The target is the UPF0102 protein Maqu_2464.

Target sequence: MAREGSRKLGQHYEGVAARYLESKGIRIIERNVHNRGGEIDLIGMDAEALVFFEVRFRADGALVDPISSVSAVKQQRLVRAASFYLHRHGLWDRVSRIDVIGITPGHSSKYRIQWIKNAIQAD

Starting nanobody, numbered sequentially rather than by an antibody scheme: QVQLQESGGGLVQAGGSLRLSCAASGFTGIINFSGWYRQAPGKEREFVAAIFIGGETDYADSVKGRFTISRDNAKNTVYLQMNSLKPEDTAVYYCAALATVGGLLYFYWGQGTQVTVSS

Modelled complex:
């Protein structure tokens, strides 16, 4: 099992991301999905598109760089987890993508949130 | 331009075997998995078997132990070896691929090949 403190901290930031995304019109449909392909932090609908979200927190306040926001290894793991989800749920006709939500400390106990759409590098 | 072409279907007696092939061409992105689905008359399309880019496989419970999916990367071809066939395996079998193209995830489908298992 993950350490209690680390698990609680990750769940906190996933909650922050979920509330932010809902305020932007995303309908969150699942959280903390684990499958044979890997783990997915949040899954939601952006209109007709199914979106898989990776939530990242940067305590140092550094902005998430869109080009280098997710390593090649992590990208492959996210795509694998999303692929397994799509296949097991029969979501064959739906357009889907993977996005990253970057969270950093902001002013006065607020968070600075960066939404990086289509975060997977295309060949 | 993207094409998945199935072959190897046909008529076989119960207890027999068939090997389906699916040749892929025209893909410009990364194929994340390839698989087989089937649809019997009056029923919804259902999952049969899949093989992921890393070699991991998944099977529907109804075919475990009887069907084997494999891949020949040099030929860009995926196979489904079907043994101990039963009349309930009768269906049109579709090859499918899930690929990343332009940062999006898409399913691609073949035209299907008929498998008929007579009792």
């Amino acid at each position: 099992m993950a350490r209690e403190g680390s698990r609680k901290l990750g769940q906190h930031y996933e909650g922050v991301a979920a509330r932010y995304l809902e305020s932007k019109g995303i309908r969150i449909i699942e959280r903390n999905v684990h499958n044979r392909g890997g783990e997915i932090d949040l899954i939601g609908m952006d209109a007709e598109a199914l979106v898989f979200f990776e939530v990242r927190f940067r305590a140092d306040g550094a902005l998430v760089d869109p080009i280098s926001s997710v390593s090649a290894v992590k990208q492959q793991r996210l795509v694998r987890a999303a692929s397994f989800y799509l296949h097991r749920h029969g979501l064959w006709d739906r357009v889907s993508r993977i996005d990253v939500i970057g969270i950093t400390p902001g002013h006065s106990s607020k968070y600075r949130i960066q939404w990086i759409k289509n975060a997977i590098q295309a060949d | 331009q993207v094409q998945l072409q199935e072959s190897g279907g046909g008529l076989v007696q119960a207890g027999g075997s068939l090997r389906l092939s699916c040749a892929a061409s025209g893909f410009t992105g990364i194929i994340n998995f390839s698989g087989w689905y089937r649809q019997a008359p009056g029923k919804e399309r259902e999952f049969v078997a899949a093989i992921f880019i890393g070699g991991e496989t998944d099977y529907a419970d109804s075919v475990k132990g009887r069907f084997t999916i494999s891949r020949d990367n040099a030929k860009n071809t995926v196979y489904l070896q079907m043994n101990s066939l039963k009349p309930e395996d009768t269906a049109v079998y579709y090859c499918a691929a899930l690929a990343t193209v332009g940062g999006l995830l898409y399913f691609y489908w073949g035209q299907g090949t008929q498998v008929t298992v007579s009792s």

All structures and outcomes here come from computed predictions of the interface, not from measurements.

With I30Y and N32S, both in CDR1, the binder may well bind the target much as before. Position 30 leaves target D123 for V79, while S32 stays against V79 and adds a hydrogen bond to target S83. Binder Y37, I53 and Y106 also gain interactions with target W92, R80 and V95, respectively. These additions bring no evident net benefit, so the starting design remains the reference, the best design so far against which each variant is compared.

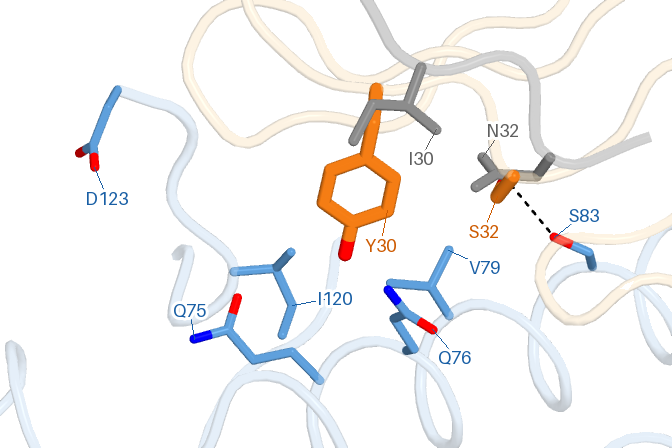
I30Y and N32S near target V79, S83 and D123, with old side chains in gray, new ones in orange and target residues in blue. In every panel, a dashed line is a polar contact in that particular model; only those that persist from model to model count as bonds in the text.

The combination of F52Y in CDR2 and L98H in CDR3 is a large predicted loss for binding. In the reference, F52 rests against target F84, and L98 against target S83 and L86. Both substitutions bring polar groups to this helical surface, where burying them could be costly. The variant cannot be placed reliably on the target, however, and neither change can be singled out.

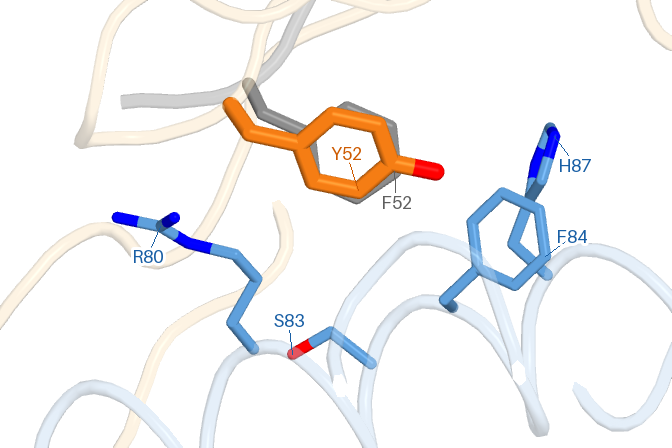
F52Y beside target R80, S83, F84 and H87.

With G103W in CDR3, the binder is predicted to underperform the reference. The glycine only grazes the target, whereas tryptophan lies against target Q75, I98, N118, A119 and I120, with backbone hydrogen bonds to I98 and I120. These richer contacts do not explain the loss. Perhaps the loop needs glycine's small size or backbone freedom.

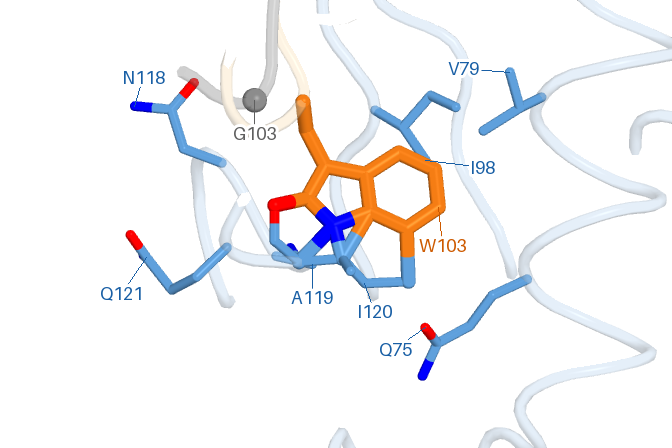
G103W among target Q75, I98, N118, A119 and I120.

For the CDR2 variant E56D, computed affinity roughly matches the reference. Glutamate forms salt bridges with target R36 and R80, while aspartate, shorter by a methylene group, keeps only the bridge to R80. Reaching R36 from this position therefore seems dispensable. The reference retains E56.

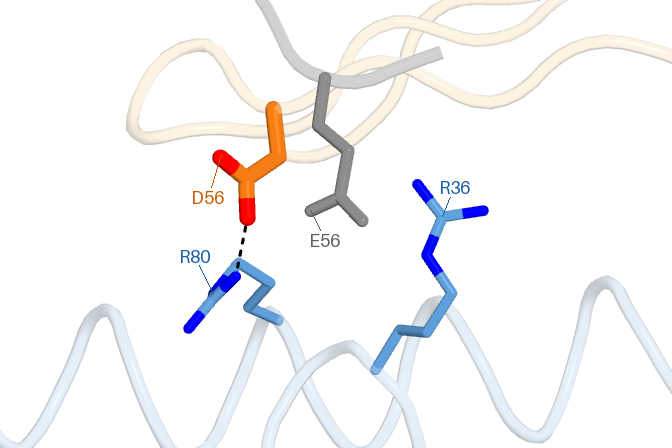
E56D with target R36 and R80.

When CDR3 carries F107L, binding to the target drops, according to the model. Phenylalanine touches both target L86 and W92, but leucine reaches only W92, and a new contact between binder L105 and target R97 does not compensate. Hydrophobicity alone appears insufficient here: a broad aromatic ring probably fills the site better than a branched chain.

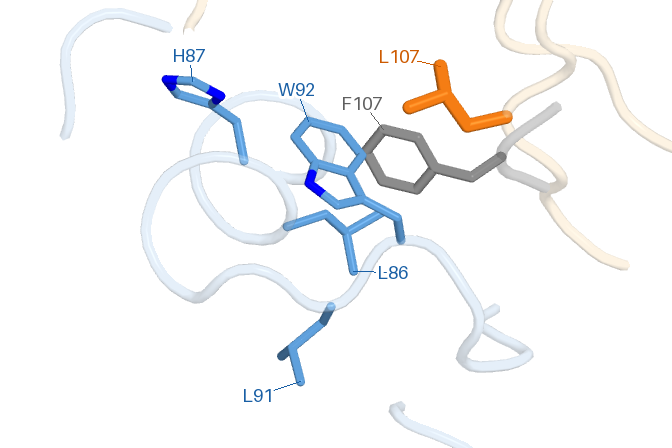
F107L near target L86, H87, L91 and W92.

The bottom line on L98D with L105Y, both in CDR3, is much poorer predicted binding. Both original leucines lie against target L86, and the backbone of L105 hydrogen-bonds to that of target S96. No trustworthy arrangement emerges for the variant. A charge buried beside L86 or an oversized ring could each do harm, but this pair does not separate them.

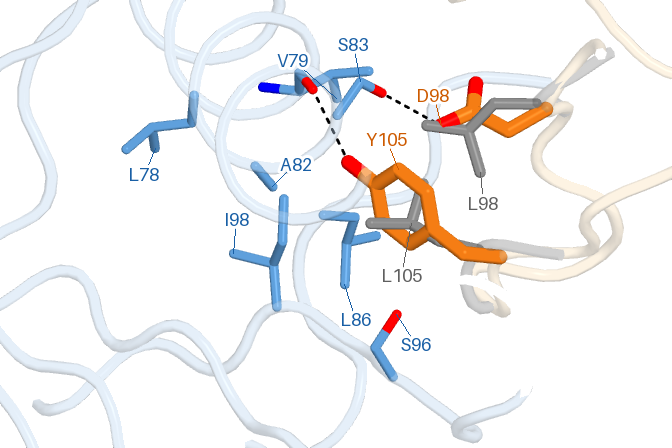
L98D and L105Y near target A82, S83, L86 and S96.

With I30S in CDR1, the binder is expected to hold the target about as well as before. Isoleucine contacts target D123, at the end of the chain, while the small, polar serine finds no lasting partner. Together with the earlier tyrosine variant, this suggests that position 30 contributes little.

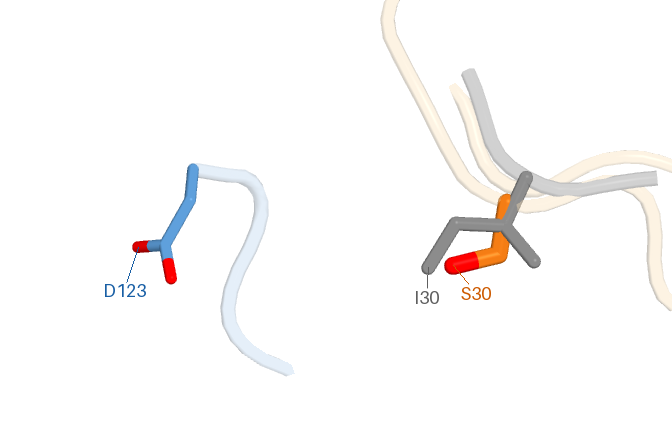
I30S and target D123.

L104P in CDR3 is a predicted loss for binding. Leucine leans on target R97, whereas proline contacts target V95, and neighboring binder L105 gains a hydrogen bond from its backbone to target S96. Proline restricts the backbone and offers a shorter nonpolar surface, and either property could impair the fit along this target strand.

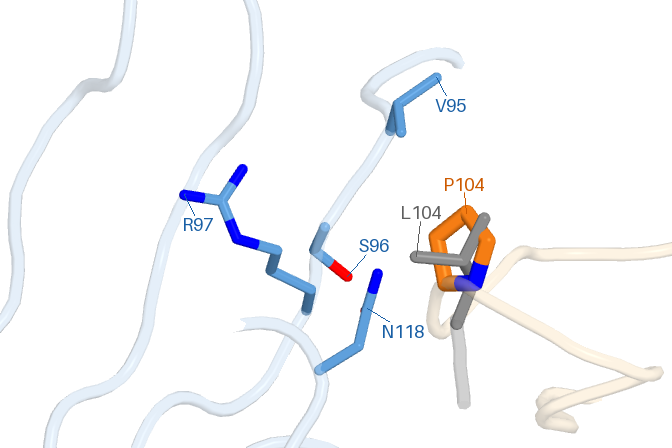
L104P alongside target V95, S96, R97 and N118.

Assessed with E56D and L98A together, the binder falls short of the reference in the prediction. D56 again keeps only its salt bridge to target R80. Alanine at 98 loses target L86 and scarcely reaches S83. Because E56D alone is neutral, L98A is the likely cause, presumably because a methyl group cannot fill the space that leucine occupies against the helix.

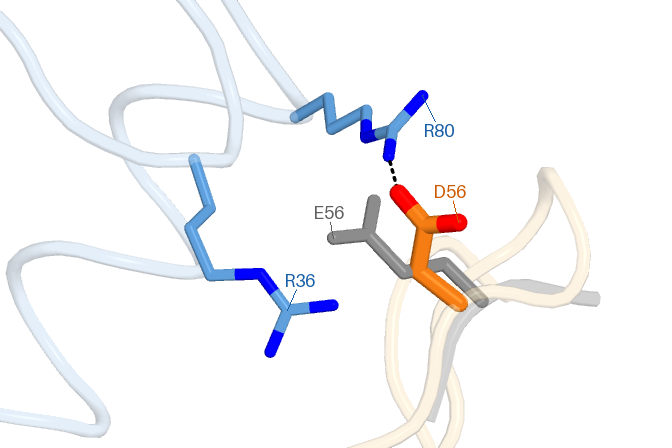
The E56D substitution of this pair, with target R36 and R80.

For the CDR2 variant D58S, modelled affinity decreases relative to the reference. Aspartate forms salt bridges with target R36 and R88 and a hydrogen bond with target H87. Serine is shorter and uncharged, so it plausibly complements this basic patch less well, although the variant's placement is too uncertain to show its contacts.

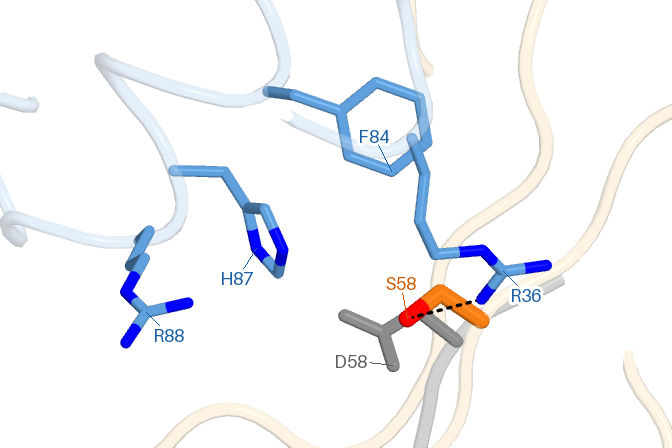
D58S near target R36, F84, H87 and R88.

On making F107Y in CDR3, predicted binding to the target rises. Tyrosine preserves the ring's contacts with target L86 and W92, adds contact with target H87 and hydrogen-bonds to the H87 backbone. The likely advantage is a polar interaction gained without giving up aromatic packing. This variant becomes the reference.

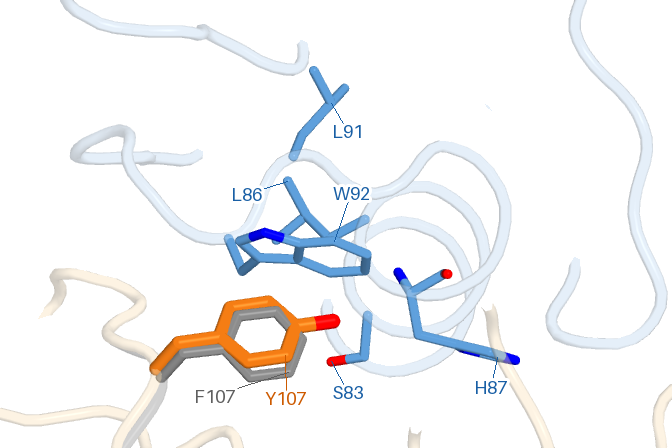
F107Y with target L86, H87 and W92.

The verdict on L105Y alone is far poorer computed binding. Tyrosine keeps leucine's contacts with target L86 and S96, including the backbone hydrogen bond, and also reaches target I98. Nothing in those contacts accounts for so large a drop. One possibility is that the bigger, more polar ring fits badly between helix and strand, which would also agree with the earlier result for L98D with L105Y.

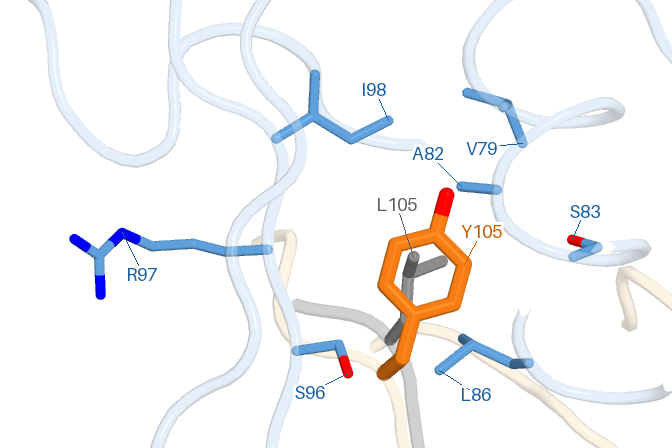
L105Y among target A82, L86, S96 and I98.

With L98Y, the binder may well bind the target much less avidly. Tyrosine still meets target S83 and L86 and adds a hydrogen bond to target S96. Elsewhere, though, binder F52 loses target H87 and binder L105 loses L86, suggesting that the ring displaces its neighbors. Alongside the histidine, aspartate and alanine variants, this points to a site suited to a medium-sized nonpolar side chain.

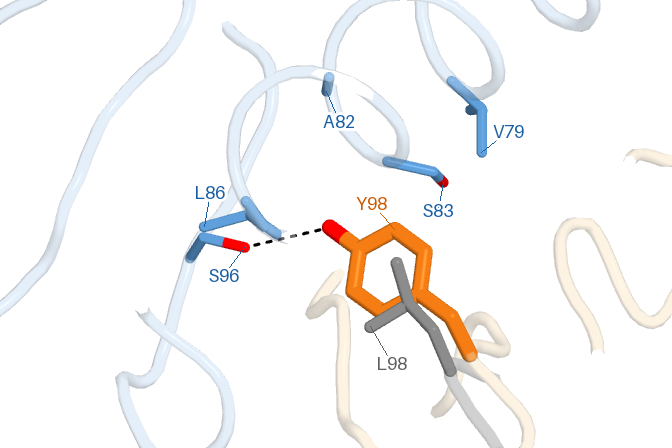
L98Y near target S83, L86 and S96.

Y107G is a loss for binding in the model. Removing the ring gives up its packing against target L86, H87 and W92, along with the hydrogen bond to H87. Glycine instead makes a backbone hydrogen bond with W92, which also picks up binder F33, A96 and L98, while binder F52 loses H87. The interface seems to rearrange around the vacancy without making up for it.

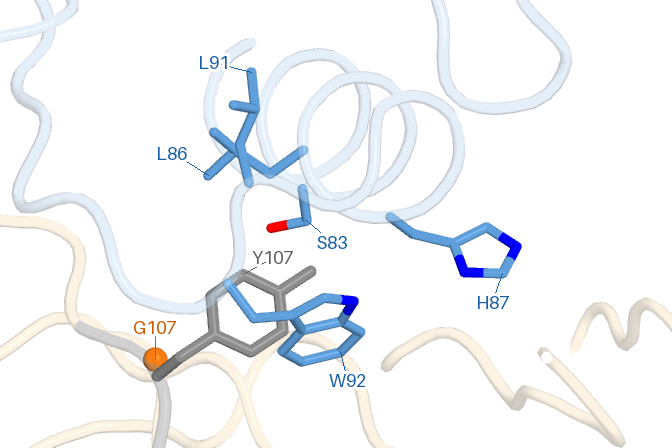
Y107G beside target L86, H87, L91 and W92.

Carrying Y107N, the binder is computed to underperform the reference. Asparagine retains only the contact with target W92. Other interactions disappear too: the salt bridge from binder E56 to target R36, the hydrogen bond from binder D58 to target H87, and the packing of binder L105 against target L86. A small hydrogen-bonding side chain is apparently no substitute for the ring.

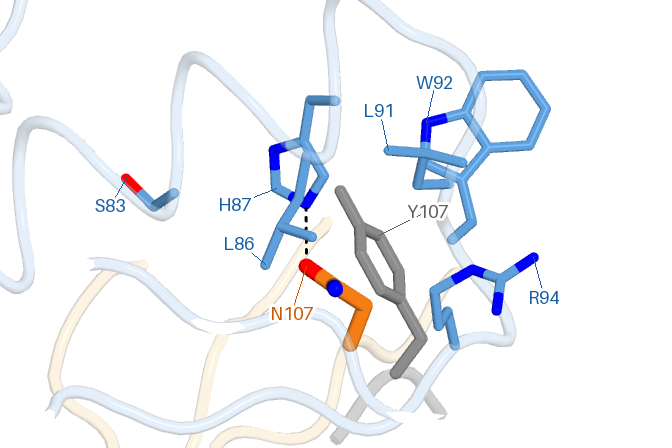
Y107N near target L86, H87, W92 and R94.

For the CDR1 variant F33L, predicted affinity increases relative to the reference. Both side chains rest on target H87, and binder E56 loses its salt bridge to target R80, so the contacts offer no clear explanation. The smaller leucine may simply sit more comfortably against the helix. F33L joins F107Y in the new reference.

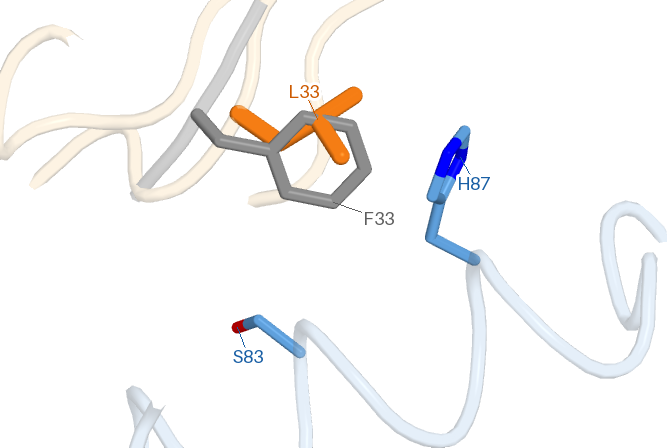
F33L with target S83 and H87.

When G54L in CDR2 is combined with Y106S in CDR3, binding rises, according to the model. Glycine has no stable contact, but leucine lies against target R80, whose long side chain offers nonpolar surface as well as charge. Serine largely gives up tyrosine's contact with target V95. Meanwhile, binder E56 regains its bridge to R80, binder L105 reaches target A82, and binder R45 loses target W92. Neither substitution is tested alone, so the gain belongs to the pair, and both enter the reference.

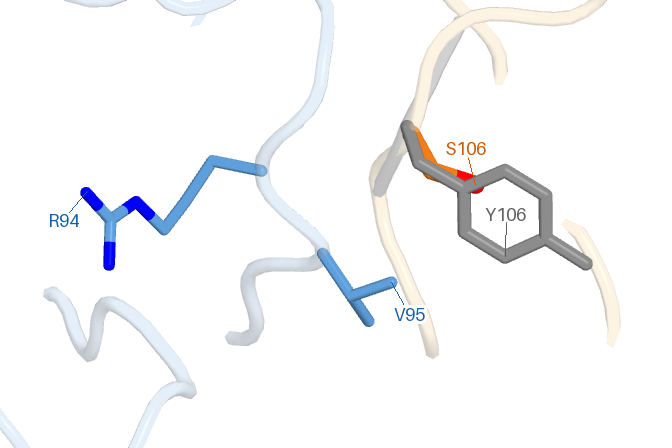
Y106S beside target R94 and V95.

The bottom line on I53W in CDR2 with Y107I in CDR3 is much poorer predicted binding. Tryptophan settles against target R80, which I53 only brushes, and binder E56 loses its salt bridge there. I107 contacts target W92, as tyrosine does in the current reference, while binder L104 loses target V95. Crowding at R80 and removal of the ring at 107 are both plausible causes, and their effects cannot be separated. The reference is unchanged.

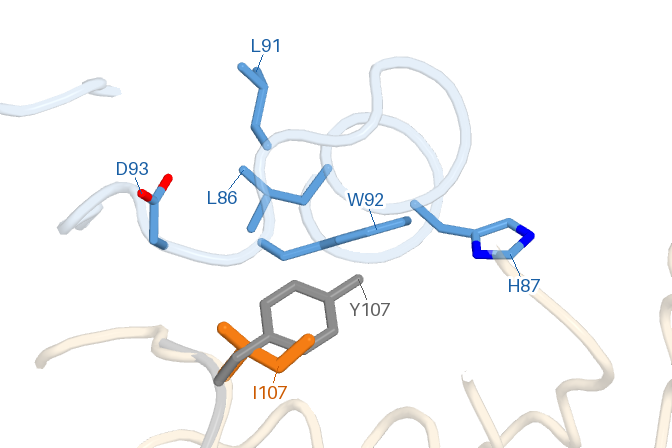
Y107I near target L86, H87, L91 and W92.

The best design overall carries F33L, G54L, Y106S and F107Y, and it is predicted to bind far better than the starting nanobody, with a confidently modelled interface.

Final sequence: QVQLQESGGGLVQAGGSLRLSCAASGFTGIINLSGWYRQAPGKEREFVAAIFILGETDYADSVKGRFTISRDNAKNTVYLQMNSLKPEDTAVYYCAALATVGGLLSYYWGQGTQVTVSS

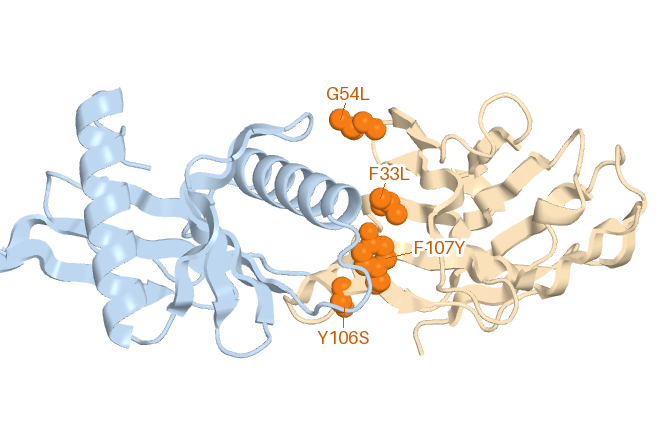
The final complex, with the target in pale blue, the binder in pale orange and the side chains that differ from the start as orange spheres.

The predictions favor a binder that covers the target helix around S83, L86 and H87 with nonpolar side chains of closely matched size. Leucine is preferred at binder positions 33, 98 and 105, with L105 also pairing its backbone with target S96. Position 107 favors an aromatic ring beside target W92, and tyrosine does best, although its hydrogen bond to H87 does not persist in the final model. Binder framework residues Y37, F47 and W109 also surround W92, and binder F52 covers target F84 and H87, but their individual importance is untested.

In CDR2, the predictions favor acidic residues facing the target's basic ones: aspartate at 58, which ends up hydrogen-bonded to H87, and either glutamate or aspartate at 56, opposite R80. Leucine at 54 is favored in combination with serine at 106, while position 30 tolerates change.

They argue against tyrosine at binder positions 98 or 105, small or polar residues at 98, nonaromatic residues at 107, serine at 58, tryptophan at 103 and proline at 104. On this target, how well a side chain fits appears to matter more for predicted binding than how much it touches.